# Mutating a helical minibinder against nitrogen regulatory protein P-II

The starting design was a 93-residue minibinder with three helices, modelled against nitrogen regulatory protein P-II from Bacillota.

Target sequence: MSKMTKIDIIARPEKLEELKGALNAIGVQGMTVSQVFGCGLQKGHTEVYRGQEYSVNLLPMIKLETVVCEVLVEDVLETARQTLQTGRVGDGKIFVYTIDDCMRIRTGTRGSRAIIDDEVVDE

Starting binder sequence: NNDDGGSPAQEARNAAEFAERAAELNRLLRILRRRIREGRSGEPRFERYRQRFLKLHGETFAKLAGKKPIYALPLKIRRRQLQRLMEEAAAQQ

Folding the sequences together gives this model.
């Protein structure tokens, strides 16, 4: 039984192309990317409006989502960390989830077969 | 090889070459895994695909891995992935 793991990577927008390439190089194929805003790591932005102090701490980030079963989670984490790490606040976070099931919409195929690409030239 | 600080053009060529070779390594691993899933890891063509992977991997490592860590790590991971596949194939026999 192949375990399916969803991995969400929150990272700096300028790292996106490098991250995609690095993950492709270890066999990660299907990825979804969205633009998001990060909150909660920034302590230096304070604005005063009408005598009240406000924290302005939304930063543009990207979220890359993928599901793996044939590629080990540890290989994804190691690759992503090497690609994304600068050592400064704002390098991002990676979230790892076990998922119960998935379906390929075109065929109704369920489970890990829905995400495995079997169309490879052989023979 | 004396190209530790290569020009931007040379770095772009290295990245393109790496991407091309990495895609072929990926294709070869997918073929090997498909054959294992189908119970076909004992056929002579399985060993030929394995040898093609090892040759391409070794050539890519020799040419590119020493230039930047961004090339070495994916190649080490692909080699580990092959090793895990071979363990699966042995369990079928």
């Amino acid at each position: 039984m192949s375990k399916m793991t969803k991995i969400d990577i929150i990272a700096r927008p300028e790292k996106l192309e490098e991250l995609k390439g690095a993950l492709n190089a270890i066999g990660v194929q299907g990825m979804t990317v969205s633009q998001v805003f990060g909150c909660g790591l920034q302590k230096g932005h304070t604005e005063v409006y009408r005598g009240q102090e406000y924290s302005v701490n939304l930063l543009p980030m990207i979220k890359l989502e993928t599901v793996v079963c044939e590629v080990l989670v540890e290989d994804v984490l190691e690759t992503a960390r090497q690609t994304l790490q600068t050592g400064r606040v704002g390098d991002g976070k990676i979230f790892v989830y076990t998922i119960d099931d998935c379906m390929r919409i075109r065929t109704g195929t369920r489970g890990s077969r829905a995400i495995i690409d079997d169309e490879v030239v052989d023979e | 090889n004396n190209d530790d600080g290569g020009s931007p053009a040379q770095e772009a060529r290295n990245a393109a070459e790496f991407a091309e070779r990495a895609a072929e390594l990926n294709r070869l691993l997918r073929i090997l895994r498909r054959r294992i899933r189908e119970g076909r890891s004992g056929e002579p063509r399985f060993e030929r695909y394995r040898q093609r992977f090892l040759k391409l991997h070794g050539e890519t490592f020799a040419k590119l891995a020493g230039k930047k860590p961004i090339y070495a790590l994916p190649l080490k991971i692909r080699r580990r992935q092959l090793q895990r596949l071979m363990e699966e194939a042995a369990a079928q026999q």

Every structure and outcome here reflects a computed view of the interface, not a laboratory measurement. Target residues are identified as such, and all others belong to the binder.

Helix 1 laid Phe18 and Ala22 against target Ala25 and presented a row of arginines to the target's acidic tail, Asp117 to Glu123. Helix 2 reached the end of that tail through Arg45 and Tyr49. Helix 3 rested Leu73, Pro74 and Ile77 on the target's helices, while Arg80 formed salt bridges with target Asp75 and Glu78, and Arg84 shared that aspartate. This design was the first incumbent, the running best on which new mutations were made and against which they were judged.

## R40E/Q81M

R40E/Q81M was predicted to be very harmful, and the incumbent stayed. Arg40, in a loop, had no stable partner, whereas Gln81 in helix 3 had hydrogen-bonded to the backbone of target Ile26. Methionine cannot donate that bond, a possible cause, but the variant could not be placed reliably and neither mutation was tested alone.

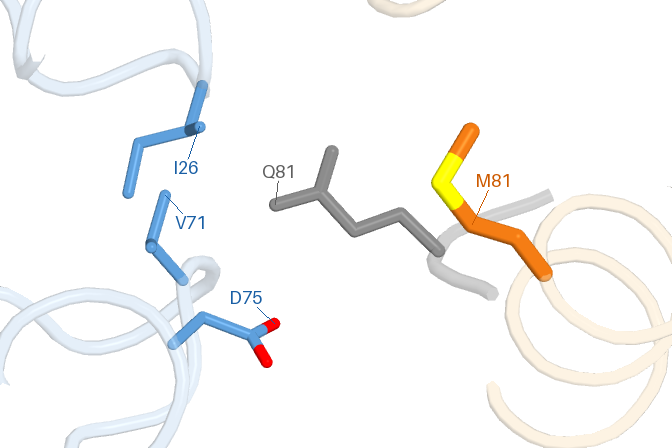
Q81M laid onto the earlier design's pose near target Ile26, Val71 and Asp75, with the old side chain gray, the new one orange and target residues blue. Only one of the repeated predictions is pictured each time, with dashes for its possible hydrogen bonds; a bond that most other predictions lack is treated as absent in the text.

## A22S/N26Q

With A22S/N26Q, predicted affinity increased, and this design became the incumbent. Both positions lie in helix 1. Ser22 rested against target Ala25 as alanine had. Asn26 had grazed target Gly27 and Gln29, and Gln26 grazed only the glycine. These small differences do not explain the gain.

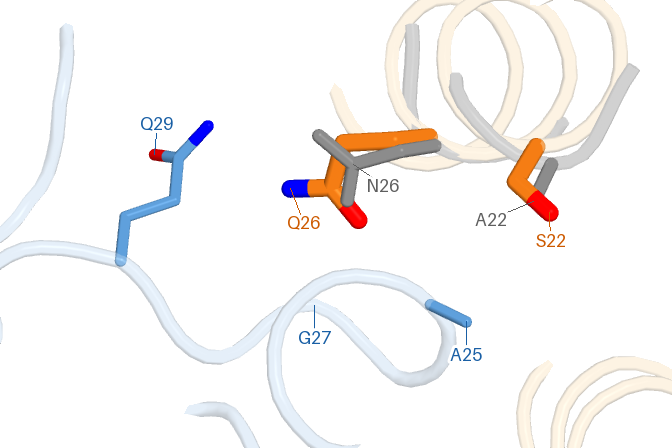
A22S/N26Q beside target Ala25, Gly27 and Gln29.

## F18R/R30I

F18R/R30I gave a large predicted loss and was discarded. In helix 1, Arg18 lacked phenylalanine's contact with target Ala25. Ile30 still met target Val120 but could not keep arginine's salt bridge to target Asp117. Arg33 and Arg37 also lost their bridges to target Glu70, suggesting a disturbance that spread along the helix.

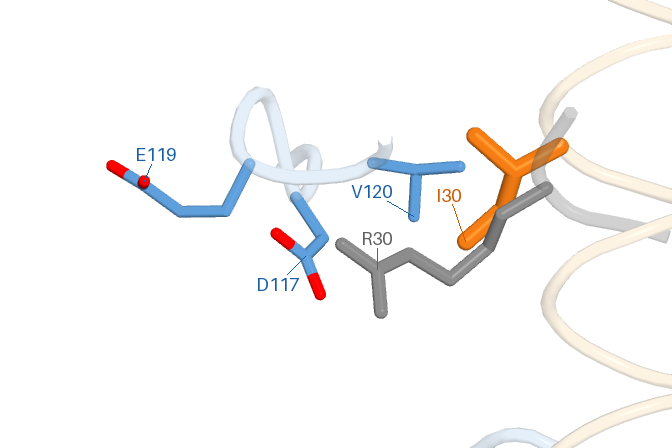
R30I with target Asp117, Glu119 and Val120.

## R30Q/I31L

The R30Q/I31L design was predicted to bind far worse than the incumbent. Both new side chains touched target Val120, but position 30 lost its bridge to target Asp117 and position 31 its contact with target Asp122. The bridges to target Glu70 vanished again. Removing Arg30's charge may have loosened this acidic region's hold on helix 1, although a second mutation accompanied it both times.

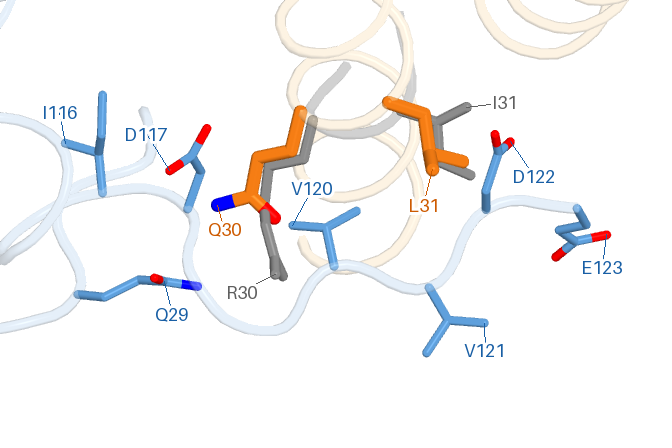
R30Q/I31L among target Gln29, Ile116, Asp117 and Val120 through Glu123.

## Q26L/L73M

Q26L/L73M was expected to reduce affinity sharply and was not kept. Leu26 lay more fully against target Gly27 and Gln29 than glutamine had. In helix 3, Met73 retained leucine's contact with target Gln82 but exchanged target Glu78 for Thr79. The contacts offer no clear cause, and they show that closer packing at one site need not improve a design.

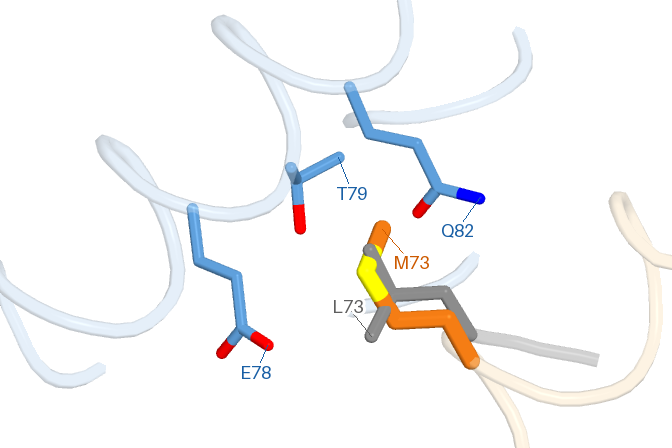
L73M beside target Glu78, Thr79 and Gln82.

## R52Y/L73G

Predicted affinity decreased greatly with R52Y/L73G, leaving the incumbent in place. Arg52 in helix 2 had only brushed target Glu123, while Leu73 had leaned on target Glu78 and Gln82. No trustworthy arrangement emerged for the variant. Glycine removes the packing side chain and tends to destabilize helices, which makes L73G a plausible but unproven cause.

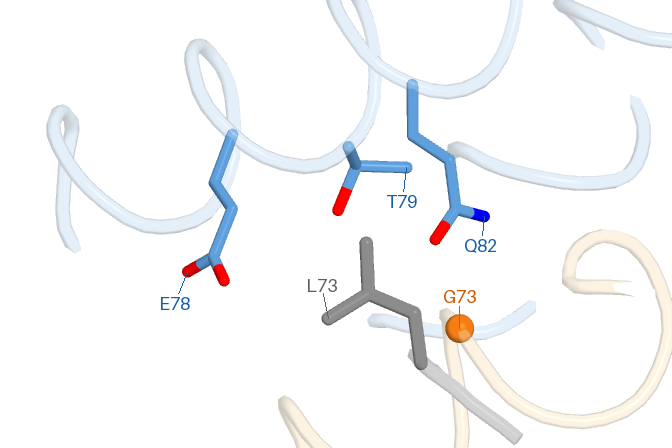
L73G laid onto the earlier design's pose, with target Glu78, Thr79 and Gln82.

## N2D/P74L

N2D/P74L was predicted to be helpful, and both mutations joined the incumbent. Position 2, in a loop, had no lasting target contact before or after. In helix 3, Pro74 had touched target Ala25, whereas Leu74 reached target Ala22 and Thr79. Lys68 gained a salt bridge to target Glu18 and Ile70 met target Gln82, although Phe18 left target Ala25. Leucine may fit better between the target's helices, but its effect was not isolated.

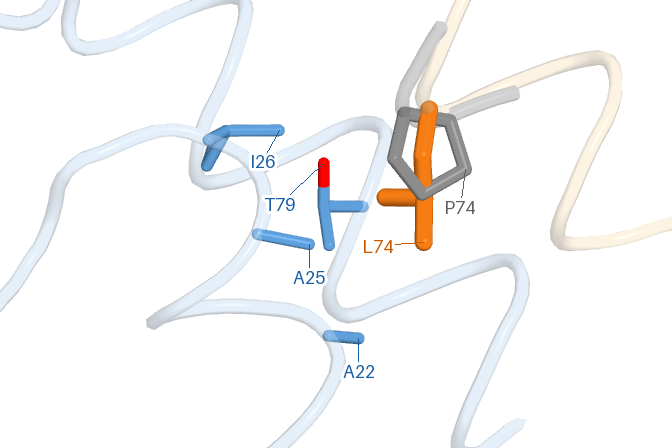
P74L with target Ala22, Ala25, Ile26 and Thr79.

## R45E/K68R

R45E/K68R was predicted to be harmless but did not displace the incumbent. Arg68 preserved the loop's salt bridge to target Glu18, as suits an exchange of positive residues. Glu45 in helix 2 lost arginine's contact with target Glu123, and Tyr49 lost its hydrogen bond to target Asp122. These contacts at the tail's tip appeared dispensable.

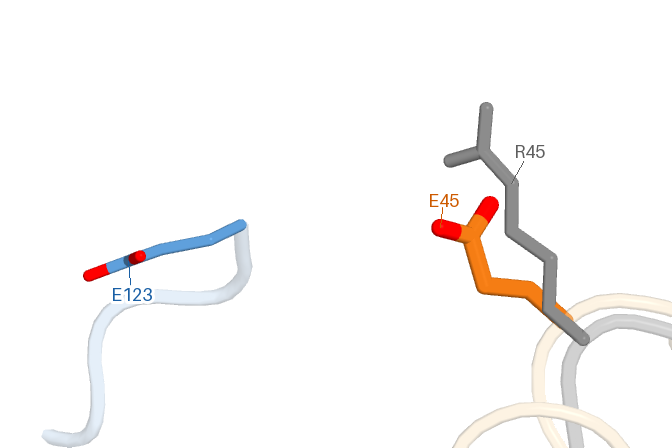
R45E near target Glu123.

## S22P/R33L

A large predicted loss followed S22P/R33L, and the pair was dropped. Pro22 still touched target Ala25, but proline lacks the backbone hydrogen that a helix normally uses. Leu33 gave up arginine's packing and salt bridge with target Glu70, and Arg37 lost its bridges to target Glu70 and Asp118. Strain in helix 1, lost charge pairing or both could have been responsible.

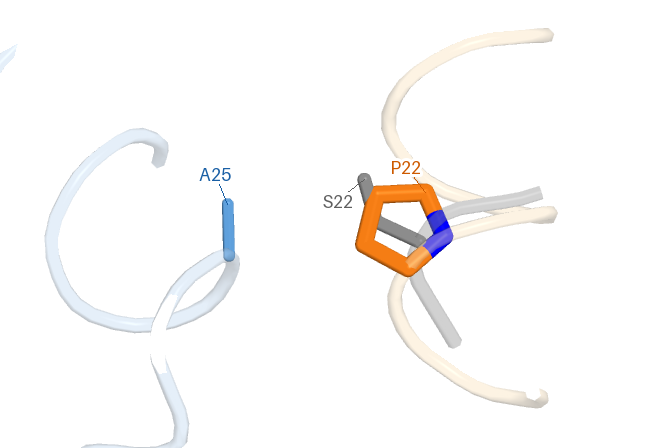
S22P beside target Ala25.

## Y49W/R78K

Y49W/R78K left predicted affinity about unchanged, so the incumbent remained. Tyr49 had engaged target Asp122 and Glu123, while Trp49 touched and hydrogen-bonded to only the latter. In helix 3, Lys78 kept arginine's bond to the backbone of target Ala25 but lost target Ile26. Gln26 gained contact with both of those residues, perhaps compensating.

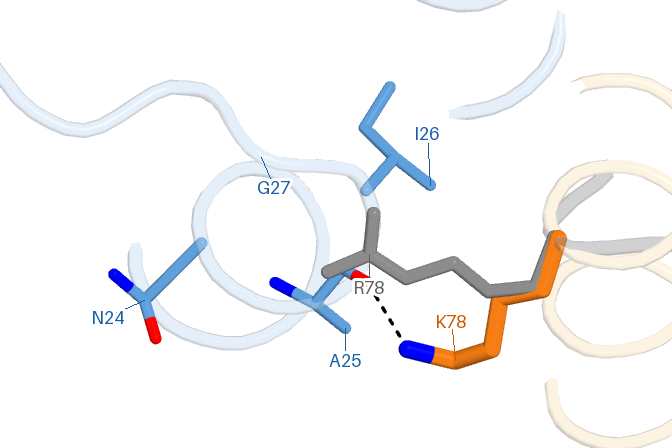
R78K with target Asn24, Ala25, Ile26 and Gly27.

## R33K/L74M

The R33K/L74M design was predicted to bind worse and was set aside. Lys33 maintained the salt bridge to target Glu70. Met74 kept target Ala22 but traded target Thr79 for Ala25 and Ile26. Elsewhere, Arg80 lost its bridge to target Glu78, and Arg37 its bridge to target Glu70. Since lysine preserved its position's contacts, the more flexible methionine seemed the likelier cause.

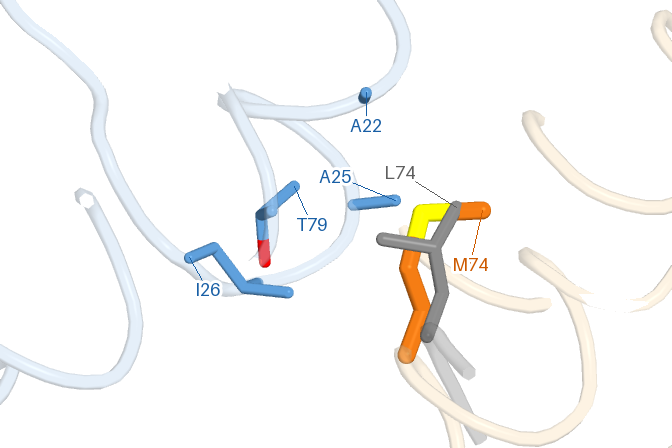
L74M among target Ala22, Ala25, Ile26 and Thr79.

## R33H/I77Y

R33H/I77Y was expected to reduce affinity greatly and was rejected. Arg33 had paired with target Glu70, and Ile77 in helix 3 had nestled against target Ile26 and Asp75. The variant's placement was too uncertain to read contacts from. Mostly neutral histidine may have weakened the charge pair, and bulky tyrosine may not have fitted isoleucine's space.

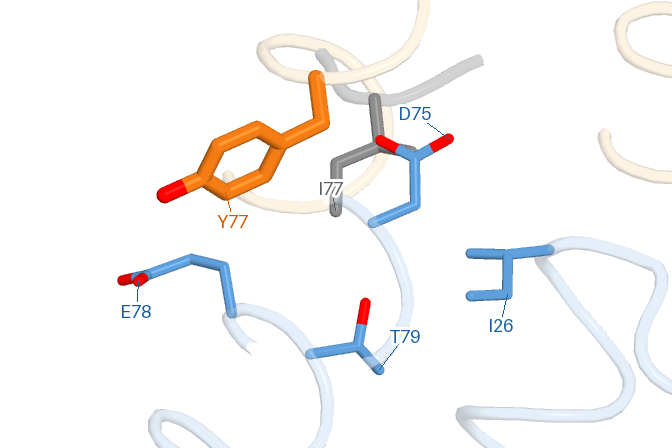
I77Y with target Ile26, Asp75, Glu78 and Thr79.

## R33K/R84K

R33K/R84K was predicted to be neutral, and the incumbent stood. Lys33 again bridged to target Glu70. Lys84 in helix 3 lost arginine's bridge to target Asp75 and only skimmed target Leu72. Lysine thus appeared tolerable at both sites, which strengthened the case against L74M in the earlier pairing.

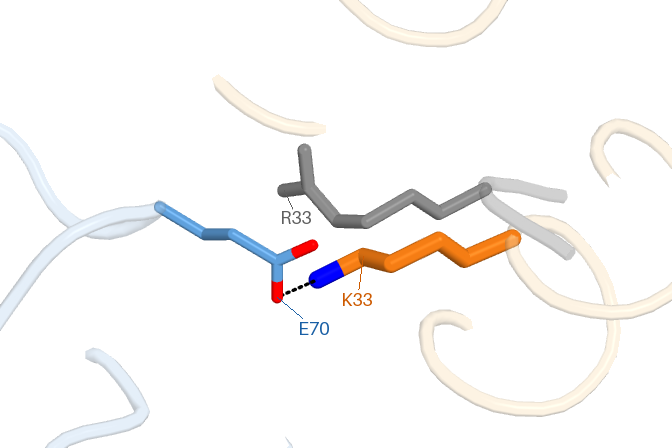
R33K beside target Glu70.

## R35K/K68Q

Neither a predicted gain nor a loss came from R35K/K68Q, which was not carried forward. Lys35 in helix 1 kept arginine's salt bridge to target Asp122. Uncharged Gln68 lost the bridge to target Glu18, suggesting that this loop interaction contributed little.

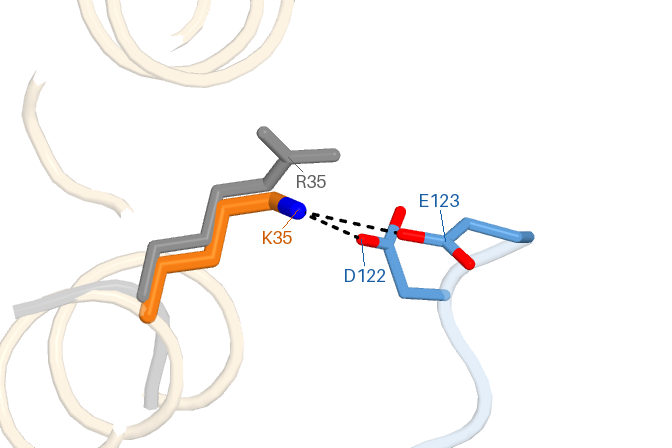
R35K near target Asp122 and Glu123.

## R80D/R84K

With R80D/R84K, predicted affinity decreased steeply, and the incumbent was retained. Both arginines had bridged to target Asp75, and Arg80 also to target Glu78. The variant had no dependable binding arrangement. Because R84K had been tolerated alongside R33K, the likely cause was Asp80, which would bring a negative charge toward two target carboxylates.

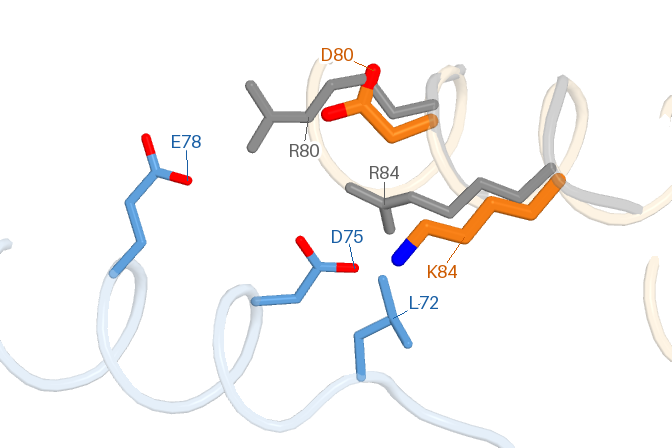
R80D/R84K laid onto the earlier design's pose, with target Leu72, Asp75 and Glu78.

## R35Y/Y49L

R35Y/Y49L was predicted to be harmful and was not adopted. Arg35 had bridged to target Asp122, and Tyr49 had made packing contacts and hydrogen bonds with target Asp122 and Glu123. Neither replacement held a partner, and Arg45 also let go of target Glu123. Releasing so much of the tail at once may have cost more than the earlier partial losses.

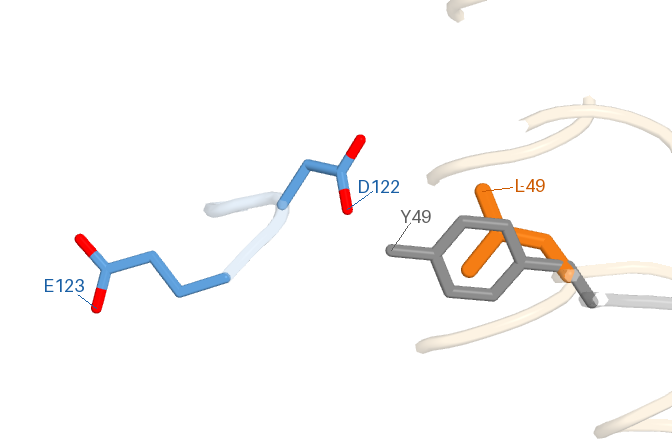
Y49L near target Asp122 and Glu123.

## R35Y/R78I

R35Y/R78I was expected to enhance affinity, and the design became the incumbent. Tyr35 again lacked the bridge to target Asp122. Ile78 only brushed target Ala25 and Ile26, giving up arginine's backbone hydrogen bonds. Gln26, however, settled against both residues and hydrogen-bonded to the backbone of target Ala25, while Arg30 lost its bridge to target Asp117.

The shorter side chain at 78 may have made room for Gln26. Since R35Y appeared in both a predicted loss and a predicted gain, its partner mutations probably made the difference, though its own effect remained unknown.

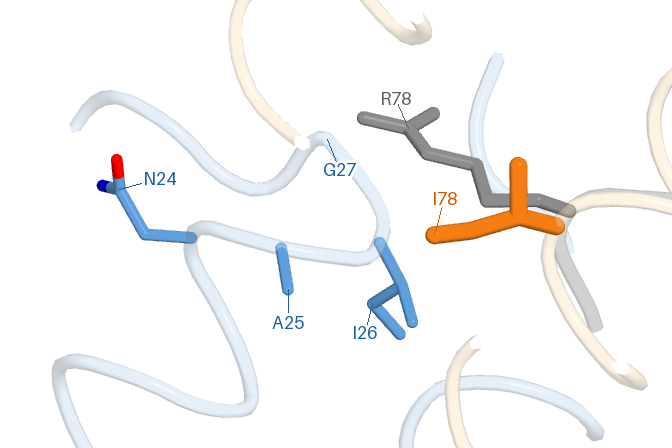
R78I with target Asn24, Ala25, Ile26 and Gly27.

## S22L/R84Y

S22L/R84Y produced a predicted loss against the new incumbent. Leu22 touched target Ala25 as serine had. Tyr84 stayed against target Leu72 but lost the salt bridge to target Asp75. Lysine had lost that bridge without evident cost, so the cause may have been the missing positive charge or the extra bulk at 22.

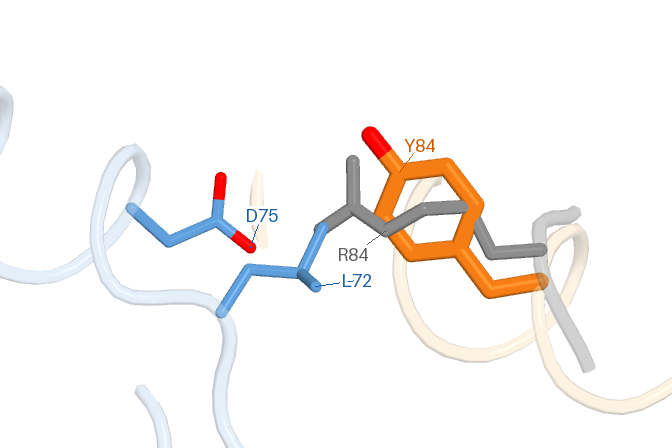
R84Y beside target Leu72 and Asp75.

## The final design and what the target favors

The best design overall carried N2D/A22S/N26Q/R35Y/P74L/R78I. It was predicted to bind far better than the starting design, and its interface was modelled with confidence.

Final binder sequence: NDDDGGSPAQEARNAAEFAERSAELQRLLRILRRYIREGRSGEPRFERYRQRFLKLHGETFAKLAGKKPIYALLLKIIRRQLQRLMEEAAAQQ

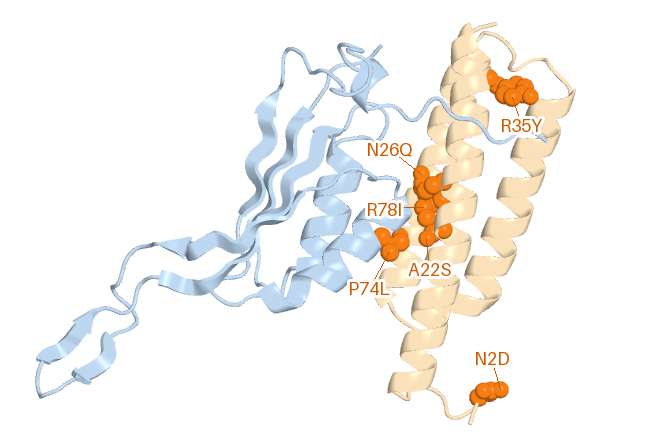
The whole final complex, with the target pale blue, the binder pale orange and side chains that differ from the start as orange spheres.

The predictions favor aliphatic side chains where helix 3 meets the target's helices: Leu73 against target Gln82, Leu74 against target Ala22, and Ile77 against target Ile26, Asp75 and Glu78. Nearby, they favor hydrogen-bond donors, with Gln26 and Gln81 reaching the backbone of target Ala25 and Ile26 respectively, and a small residue at 22. Position 78 did not need to supply such bonds itself.

Around this patch, the predictions favor positive charge facing the target's acids. Arg33 and Arg37 paired with target Glu70, Arg37 also with target Asp118, Arg80 with target Glu78, and Arg84 with target Asp75. Lysine appeared acceptable at 33 and 84. The tail allowed more variation, ending with Ile31 on target Val120 and with Arg27, Arg45, Tyr49 and Arg52 around target Glu123. An aromatic residue at 49 seems worth keeping, as does Arg30, despite its lack of a steady contact in the final model.

The predictions disfavor an acid at 80, uncharged residues at 30, 33 or 84, glycine or proline within the contacting helices, a bulky ring at 77, and methionine at 73, 74 or 81. Because every design changed two residues, each of these preferences is an inference from paired mutations.